# Design review: a nanobody against bacterial thioredoxin

Target, bacterial thioredoxin: MNKNTTYTVLTDANFQQEVLEYPGPVLVAFGADWCGTCRIIEPILERLEAEYKGRIKFGKLDVYHNERTAEAYAMAKLPTLIFFKDGQVMDHIIGVASEKVIAAKLRSLL

Starting nanobody: QVQLVESGGGLVQAGGSLRLSCAASGYTYSLSEMGWYRQAPGKERELVAGIVIENGETYYADSVKGRFTISRDNAKNTVYLQMNSLKPEDTAVYYCAAFSEGRRIKFYWGQGTQVTVSS

Structure prediction before any mutation:
């Protein structure tokens, strides 16, 4: 019903292929459907996804439904953004951040 | 390690009101958010409302905005859902839910309370 995002939906089953084996930059947003602070960054990430379409892959992972991946990254706080390039963690943001801060880290991946 | 107990469900006529309560007990220090989900027969569980423990910020599903209000009694670790202008479409089992932050994020659910709205 509410399907207005273009993010790749990441799961325990596809994370290896969609993120770790992806050649290039990926931003992964770790969140949950029920997460008030995650709702704060959603419009920011939608704008940035549109701006960086074709240059940076955006994915989102629901930590409630994807416990293996959440555990693999020691997920302790929501939202958390992890910046990957060529399957390697390059940077992260824990908690809410401004669009400016997120965009600066995205640019550093290019 | 956190237990959630709902109360306040029942049968009500359309246009009526109900107030749900959810008491949290156990290791509640680490709770980050509490809220309510609902599930009608044959449908997926959906968010209704939530509240951020630290600062009291609230959020709602579009379908309940203006009709439902979530609130919290800080002293009792209890969250309430005031449901006004109820519609038959609000009929569902309502679950209290919470998540904690710390070493790992953990999610907790109550047993659920039935709300039935008759036309």
């Amino acid at each position: 019903m509410n399907k207005n995002t273009t993010y790749t939906v990441l799961t325990d089953a596809n994370f290896q292929q969609e993120v770790l084996e992806y050649p290039g930059p990926v931003l992964v947003a770790f969140g949950a459907d029920w997460c008030g602070t995650c709702r704060i960054i959603e419009p920011i990430l939608e704008r940035l996804e549109a701006e960086y379409k074709g240059r940076i892959k955006f994915g989102k992972l629901d930590v409630y439904h994807n416990e293996r991946t959440a555990e693999a990254y020691a997920m302790a706080k929501l939202p958390t953004l992890i910046f990957f390039k060529d399957g390697q963690v390059m940077d992260h943001i824990i908690g809410v951040a401004s669009e400016k801060v997120i965009a600066a880290k995205l640019r550093s991946l290019l | 390690q956190v237990q959630l107990v709902e109360s306040g469900g029942g049968l009500v006529q359309a246009g009526g009101s109900l107030r749900l309560s959810c008491a949290a007990s156990g290791y509640t220090y680490s709770l980050s958010e509490m809220g309510w989900y609902r599930q009608a027969p044959g449908k997926e569980r959906e968010l209704v409302a939530g509240i951020v423990i630290e600062n009291g910020e609230t959020y709602y599903a579009d379908s309940v905005k203006g009709r439902f209000t979530i609130s919290r009694d800080n002293a009792k670790n209890t969250v309430y859902l005031q449901m006004n202008s109820l519609k038959p479409e609000d009929t569902a089992v309502y679950y209290c839910a919470a998540f904690s932050e710390g070493r790992r994020i953990k999610f907790y659910w109550g047993q659920g309370t039935q709300v039935t709205v008759s036309s």

The site spans the target's Ala32 to Ile40, including Trp34 and Cys35, together with Val63, Tyr64, Glu71 and the loop from Ala74 to Leu78. The nanobody meets it with all three binding loops (CDRs) and some framework. Numbering runs sequentially along each chain, without an antibody scheme.

Every structure and outcome here is computed, and none comes from an assay. Each design makes replacements in the incumbent, the best nanobody so far, and is compared with it.

## Design 1

The replacements are tyrosine 29 to serine in CDR1 and isoleucine 105 to valine in CDR3. Tyr29 has no lasting target contact, while Ile105 lies along the target's Met75 to Leu78, with a backbone hydrogen bond to Met75.

Of the two nanobodies, the better predicted binder is the variant, which becomes the incumbent. Ser29 also stays off the target, and Val105 keeps everything except the packing against Met75. The smaller side chain may fit more comfortably, but either replacement could be responsible.

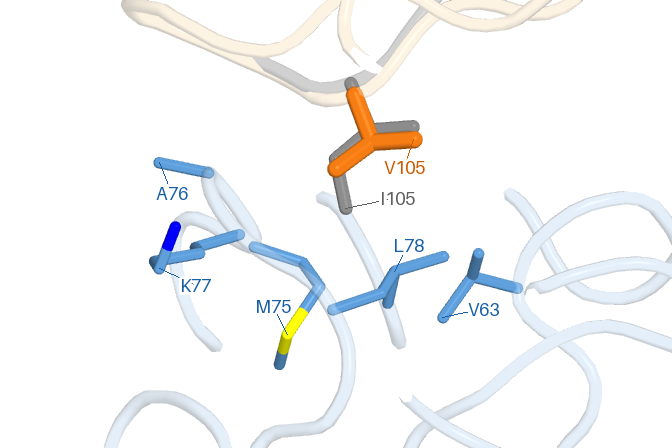
Isoleucine 105 to valine, with the old side chain gray, the new one orange, and the target's Val63 and Met75 to Leu78 blue. In every panel, a dashed line is a polar contact in that particular model; the text goes by what most predictions agree on, which may be fewer bonds.

## Design 2

Alanine 97 goes to valine and arginine 103 to isoleucine, both in CDR3. Ala97 rests against the target's Trp34, and Arg103 only grazes its Ala74 to Ala76.

Predicted affinity turns out higher, and both replacements carry forward. Neither position changes partners. Valine may fill the space beside Trp34 better, though its contribution is not isolated.

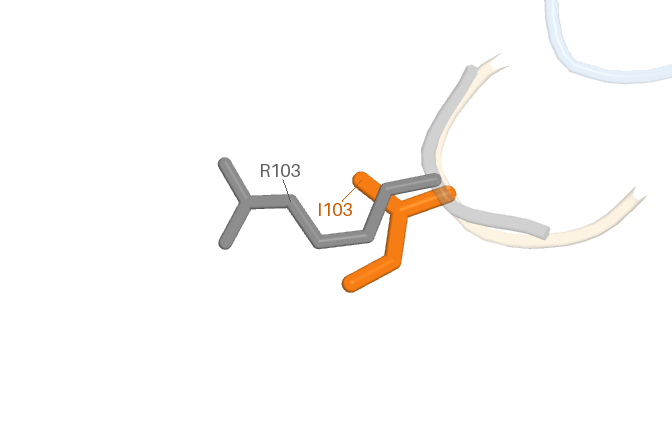
Arginine 103 to isoleucine, with no target residue near enough to draw.

## Design 3

Glutamate 33 goes to glutamine in CDR1. Glu33 sits against the target's Cys35 and hydrogen bonds to the backbone of Gly36 and Thr37.

As modeled, this impairs binding, and the incumbent stays. Gln33 keeps the Gly36 bond and still bonds to Thr37, but loses that residue's backbone and the Cys35 packing. These target residues begin a helix, whose exposed backbone NH groups probably suit a negative carboxylate better than a neutral amide.

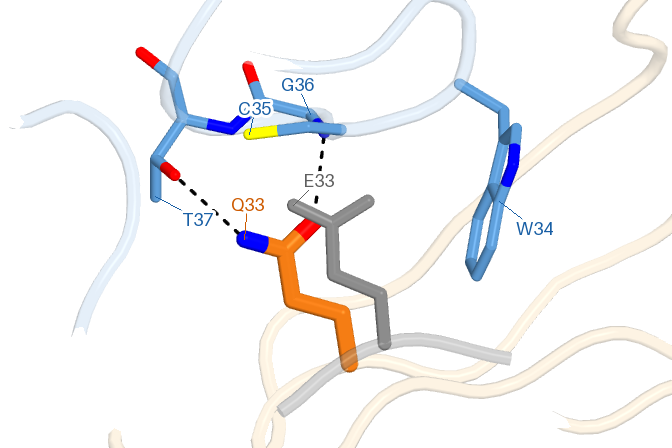
Glutamate 33 to glutamine, beside the target's Trp34 to Thr37.

## Design 4

Tyrosine 59 goes to tryptophan in CDR2, and phenylalanine 99 to leucine in CDR3. Tyr59 hydrogen bonds to the backbone of the target's Trp34 and Gly36, and packs against both, plus Cys35 and Arg39. Phe99 touches the target's Trp34, Cys35 and Leu78.

The incumbent is the better predicted binder by far. Trp59 loses the hydrogen bonds and Cys35, while Leu99 reaches only Trp34. Losing the hydroxyl at one position and the ring at the other may both be costly.

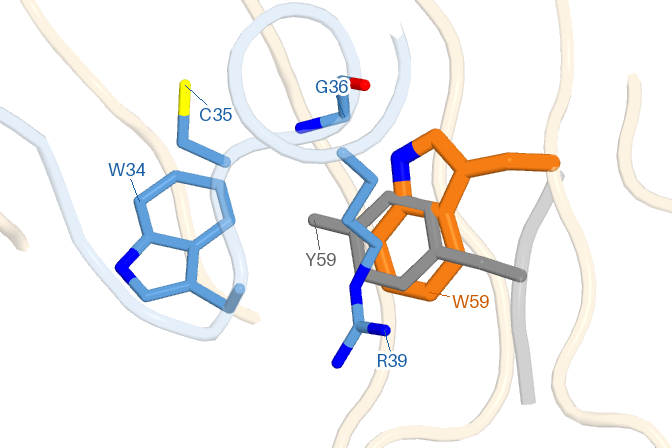
Tyrosine 59 to tryptophan, beside the target's Trp34, Cys35, Gly36 and Arg39.

## Design 5

Phenylalanines 99 and 107 in CDR3 each go to methionine. Both rings touch the target's Trp34, with Phe99 also meeting Cys35 and Leu78, and Phe107 meeting Ala32, Val63 and Tyr64.

Computed affinity is much lower, and the variant has no reliable placement on the target. Methionine is hydrophobic but flexible, so this patch may need flat, rigid rings.

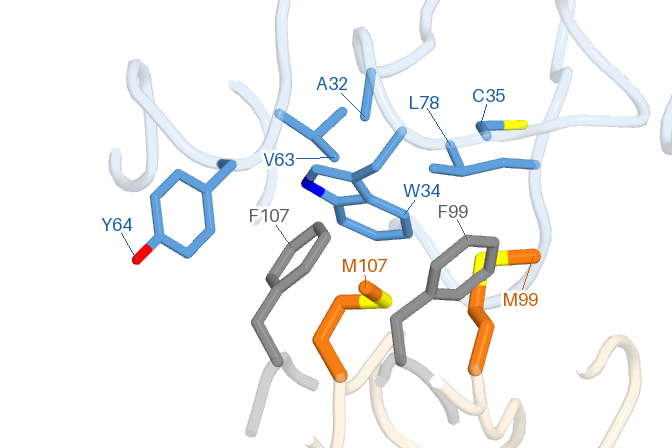
Phenylalanines 99 and 107 to methionine, among the target's Ala32, Trp34, Cys35, Val63, Tyr64 and Leu78.

## Design 6

The same rings around the target's Trp34 change differently: phenylalanine 99 to serine and phenylalanine 107 to isoleucine.

In the model, this severely impairs binding, and again no dependable complex emerges. Serine is small and polar and isoleucine is branched, so neither is likely to reproduce a ring's packing. Their separate costs are unknown.

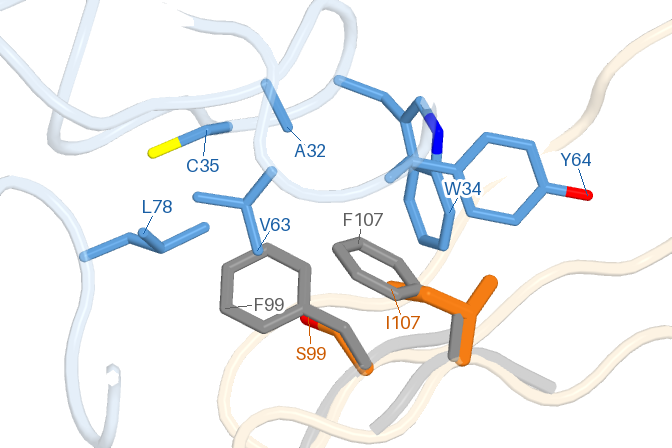
Phenylalanine 99 to serine and phenylalanine 107 to isoleucine, overlaid on the incumbent's pose near the target's Trp34, Cys35, Tyr64 and Leu78.

## Design 7

Phenylalanine 99 and isoleucine 103 each go to tyrosine. Phe99 packs against the target's Trp34, Cys35 and Leu78, while Ile103 skims its Ala74 to Ala76.

The better predicted binder is the incumbent. Tyr99 keeps the same partners, and Tyr103 brushes only Ala76. The contacts do little to explain the loss, though a hydroxyl at 99 may be unwelcome in hydrophobic surroundings.

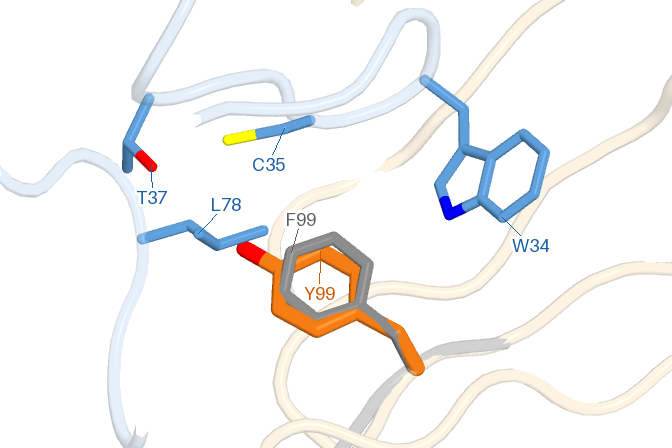
Phenylalanine 99 to tyrosine, beside the target's Trp34, Cys35, Thr37 and Leu78.

## Design 8

Asparagine 55 goes to lysine in CDR2, and valine 105 to threonine. Asn55 has no persistent target contact. Val105 pairs its backbone with the target's Met75 and packs against Ala76 to Leu78.

Predicted affinity falls sharply, and the bound arrangement becomes uncertain. Threonine has valine's shape but swaps a methyl for a hydroxyl, which may be costly to bury. Lys55 could also contribute.

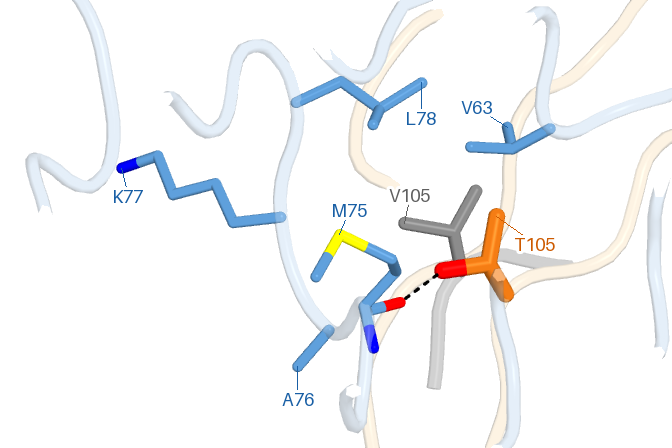
Valine 105 to threonine, beside the target's Val63 and Met75 to Leu78.

## Design 9

Valine 52 goes to isoleucine in CDR2. Val52 touches the target's Gly36.

This appears to enhance modeled binding, and the variant becomes the incumbent. Ile52 keeps Gly36 and also reaches Thr37. The extra carbon probably extends the packing against the target's helix while preserving valine's branching.

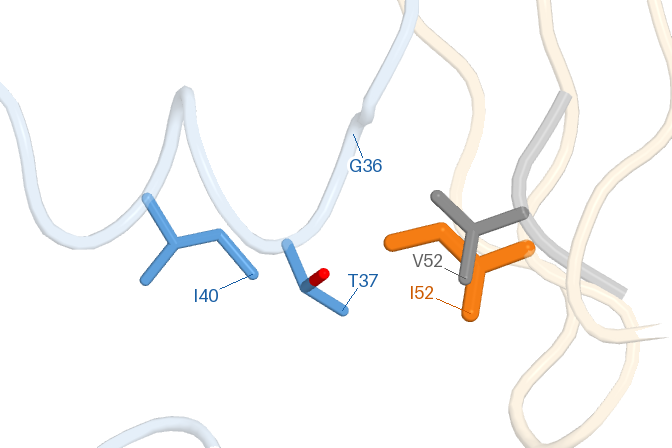
Valine 52 to isoleucine, near the target's Gly36, Thr37 and Ile40.

## Design 10

Arginine 104 goes to methionine and valine 105 to leucine in CDR3. Arg104 forms a salt bridge with the target's Glu71 and touches Ala74, while Val105 lies along its Met75 to Leu78.

The incumbent is much the stronger predicted binder. Met104 loses the salt bridge and only skims Met75 and Ala76. Leu105 keeps valine's contacts and adds packing on Met75.

Elsewhere, the nanobody's Gly102 loses its backbone bond to the target's Ala76, Phe99 leaves Leu78, and Ile52 leaves Thr37. The lost charge, the added bulk or both may shift the nanobody.

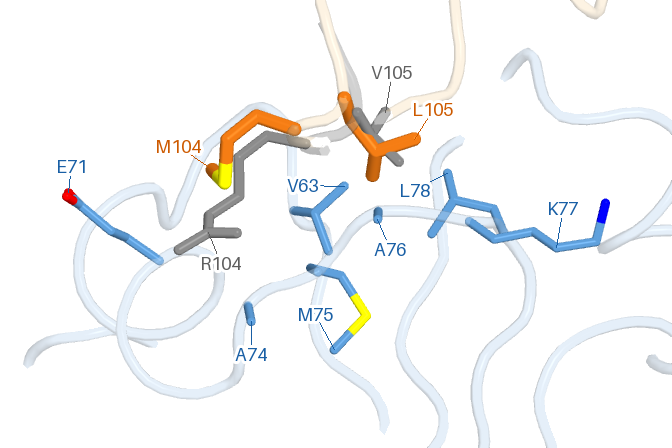
Arginine 104 to methionine and valine 105 to leucine, near the target's Val63, Glu71 and Ala74 to Leu78.

## Design 11

Phenylalanine 99 goes to leucine and glycine 102 to alanine in CDR3. Phe99 meets the target's Trp34, Cys35 and Leu78, and Gly102 has a backbone hydrogen bond to its Ala76.

Computed affinity turns out far lower. Leu99 holds no lasting contact, and Ala102 merely brushes Ala76. The framework's Trp109 gains packing on the target's Trp34 but loses its hydrogen bond to Tyr64. The missing ring is a plausible cause, and the loop may also need glycine's backbone freedom.

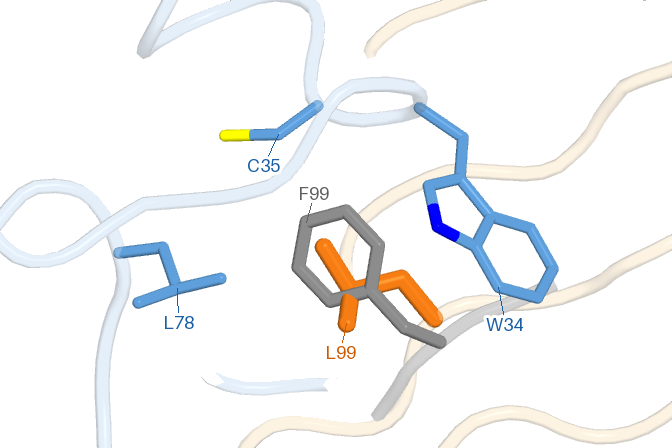
Phenylalanine 99 to leucine, beside the target's Trp34, Cys35 and Leu78.

## Design 12

Glutamate 101 goes to leucine in CDR3. Glu101 lies against the target's Lys77, forms a salt bridge with it, and hydrogen bonds to the backbone of Leu78.

This greatly impairs modeled binding, leaving no trustworthy bound position. Leucine can make neither polar interaction, which suggests that the carboxylate anchors CDR3.

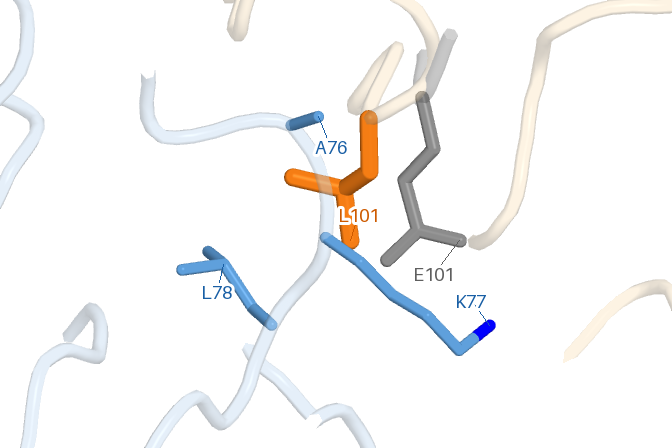
Glutamate 101 to leucine, overlaid on the incumbent's pose beside the target's Ala76, Lys77 and Leu78.

## Design 13

Valine 97 goes to alanine and valine 105 to isoleucine, restoring both starting residues. Val97 touches the target's Trp34, and Val105 follows its Met75 to Leu78.

Of the two nanobodies, the incumbent is expected to bind better. Ala97 still touches Trp34, and Ile105 regains packing on Met75. At least one valine therefore seems useful, perhaps through a closer fit, although the contacts do not show which.

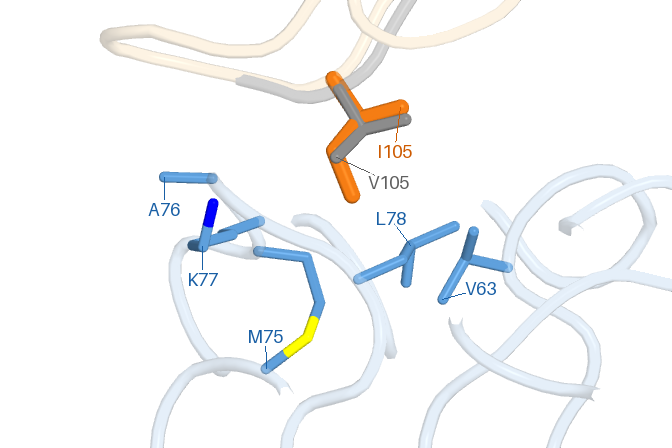
Valine 105 to isoleucine, beside the target's Val63 and Met75 to Leu78.

## Design 14

Serine 32 goes to alanine in CDR1, and isoleucine 103 back to arginine. Ser32 makes no consistent target contact, and Ile103 grazes the target's Ala74 to Ala76.

Predicted affinity rises, and this variant takes over as incumbent. Ala32 stays off the target and Arg103 grazes the same residues, so the contacts leave the gain unexplained. Isoleucine at 103 seems dispensable, which hints that Val97 drove the gain in design 2.

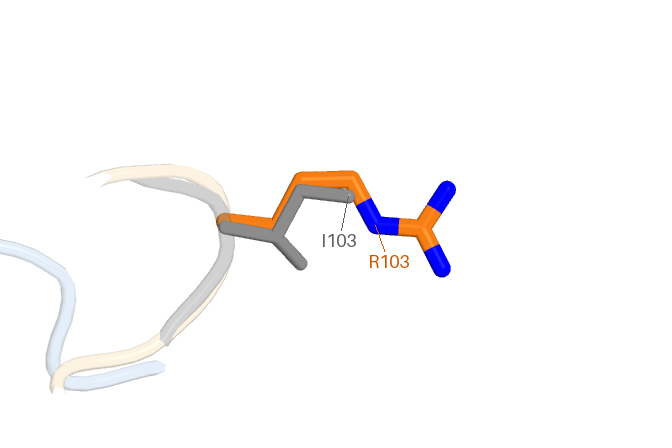
Isoleucine 103 to arginine, with no target residue within drawing range.

## Design 15

Isoleucine 52 and glutamate 101 each go to leucine. Ile52 packs against the target's Gly36 and Thr37, and Glu101 engages its Lys77 and Leu78.

Modeled binding is severely impaired, and the complex cannot be placed with confidence. Leu101 alone has this effect in design 12, so it is probably sufficient here, and little can be concluded about Leu52.

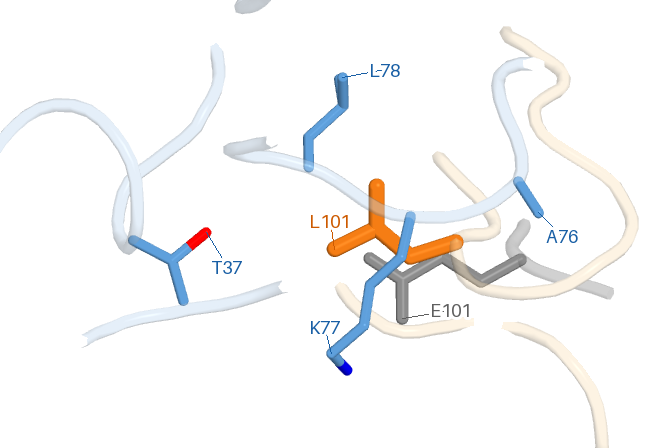
Glutamate 101 to leucine, overlaid on the incumbent's pose near the target's Thr37 and Ala76 to Leu78.

## Design 16

Tyrosine 59 goes to serine. Tyr59 covers the target's Trp34 to Gly36 and Arg39, with hydrogen bonds to the backbone of Trp34 and Gly36.

The better predicted binder is the incumbent. Ser59 only brushes Arg39. It keeps a hydroxyl but is presumably too short to deliver it to the target's backbone, and it has no ring for packing.

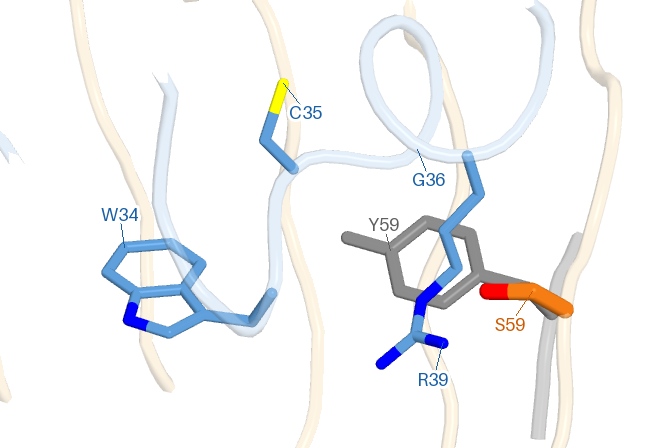
Tyrosine 59 to serine, beside the target's Trp34, Cys35, Gly36 and Arg39.

## What the target wants from a binder

The best nanobody overall is design 14, predicted to bind far better than the start. It carries tyrosine 29 to serine, serine 32 to alanine, valine 52 to isoleucine, alanine 97 to valine and isoleucine 105 to valine.

Final nanobody: QVQLVESGGGLVQAGGSLRLSCAASGYTSSLAEMGWYRQAPGKERELVAGIIIENGETYYADSVKGRFTISRDNAKNTVYLQMNSLKPEDTAVYYCVAFSEGRRVKFYWGQGTQVTVSS

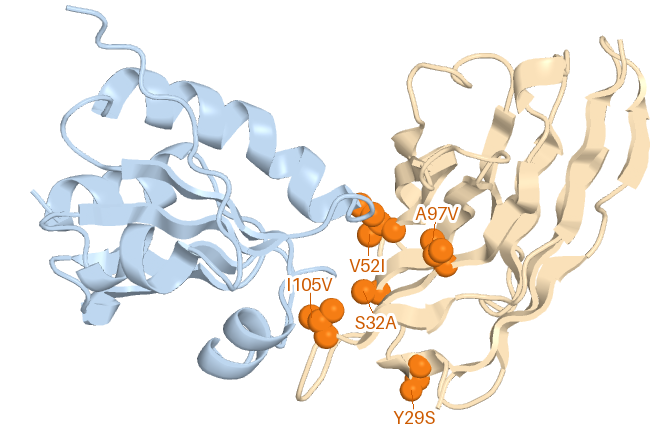
The final complex, with the target pale blue, the nanobody pale orange, and side chains that differ from the start as orange spheres.

The predictions favor hydrophobic packing around the target's Trp34, supplied by the nanobody's Phe99, Phe107 and Val97 and the framework's Tyr37 and Leu47. Its Trp109 holds the target's Tyr64. Every design that replaces Phe99 fares worse, though each includes a second replacement, and Phe107 never changes without it.

At the start of the target's Gly36 helix, single replacements support a carboxylate at nanobody position 33, isoleucine at 52, and tyrosine's ring and hydroxyl at 59. Along the target's Ala74 to Leu78 loop, the clearest predicted need is the nanobody's Glu101, facing Lys77. Paired replacements more tentatively favor a flexible glycine at 102, arginine at 104 facing the target's Glu71, and a compact, nonpolar valine at 105.

The modeled results argue against neutralizing the nanobody's Glu33 or Glu101, giving up its interface rings, and adding polarity or bulk at 105. The gains come with small changes that leave these anchors intact.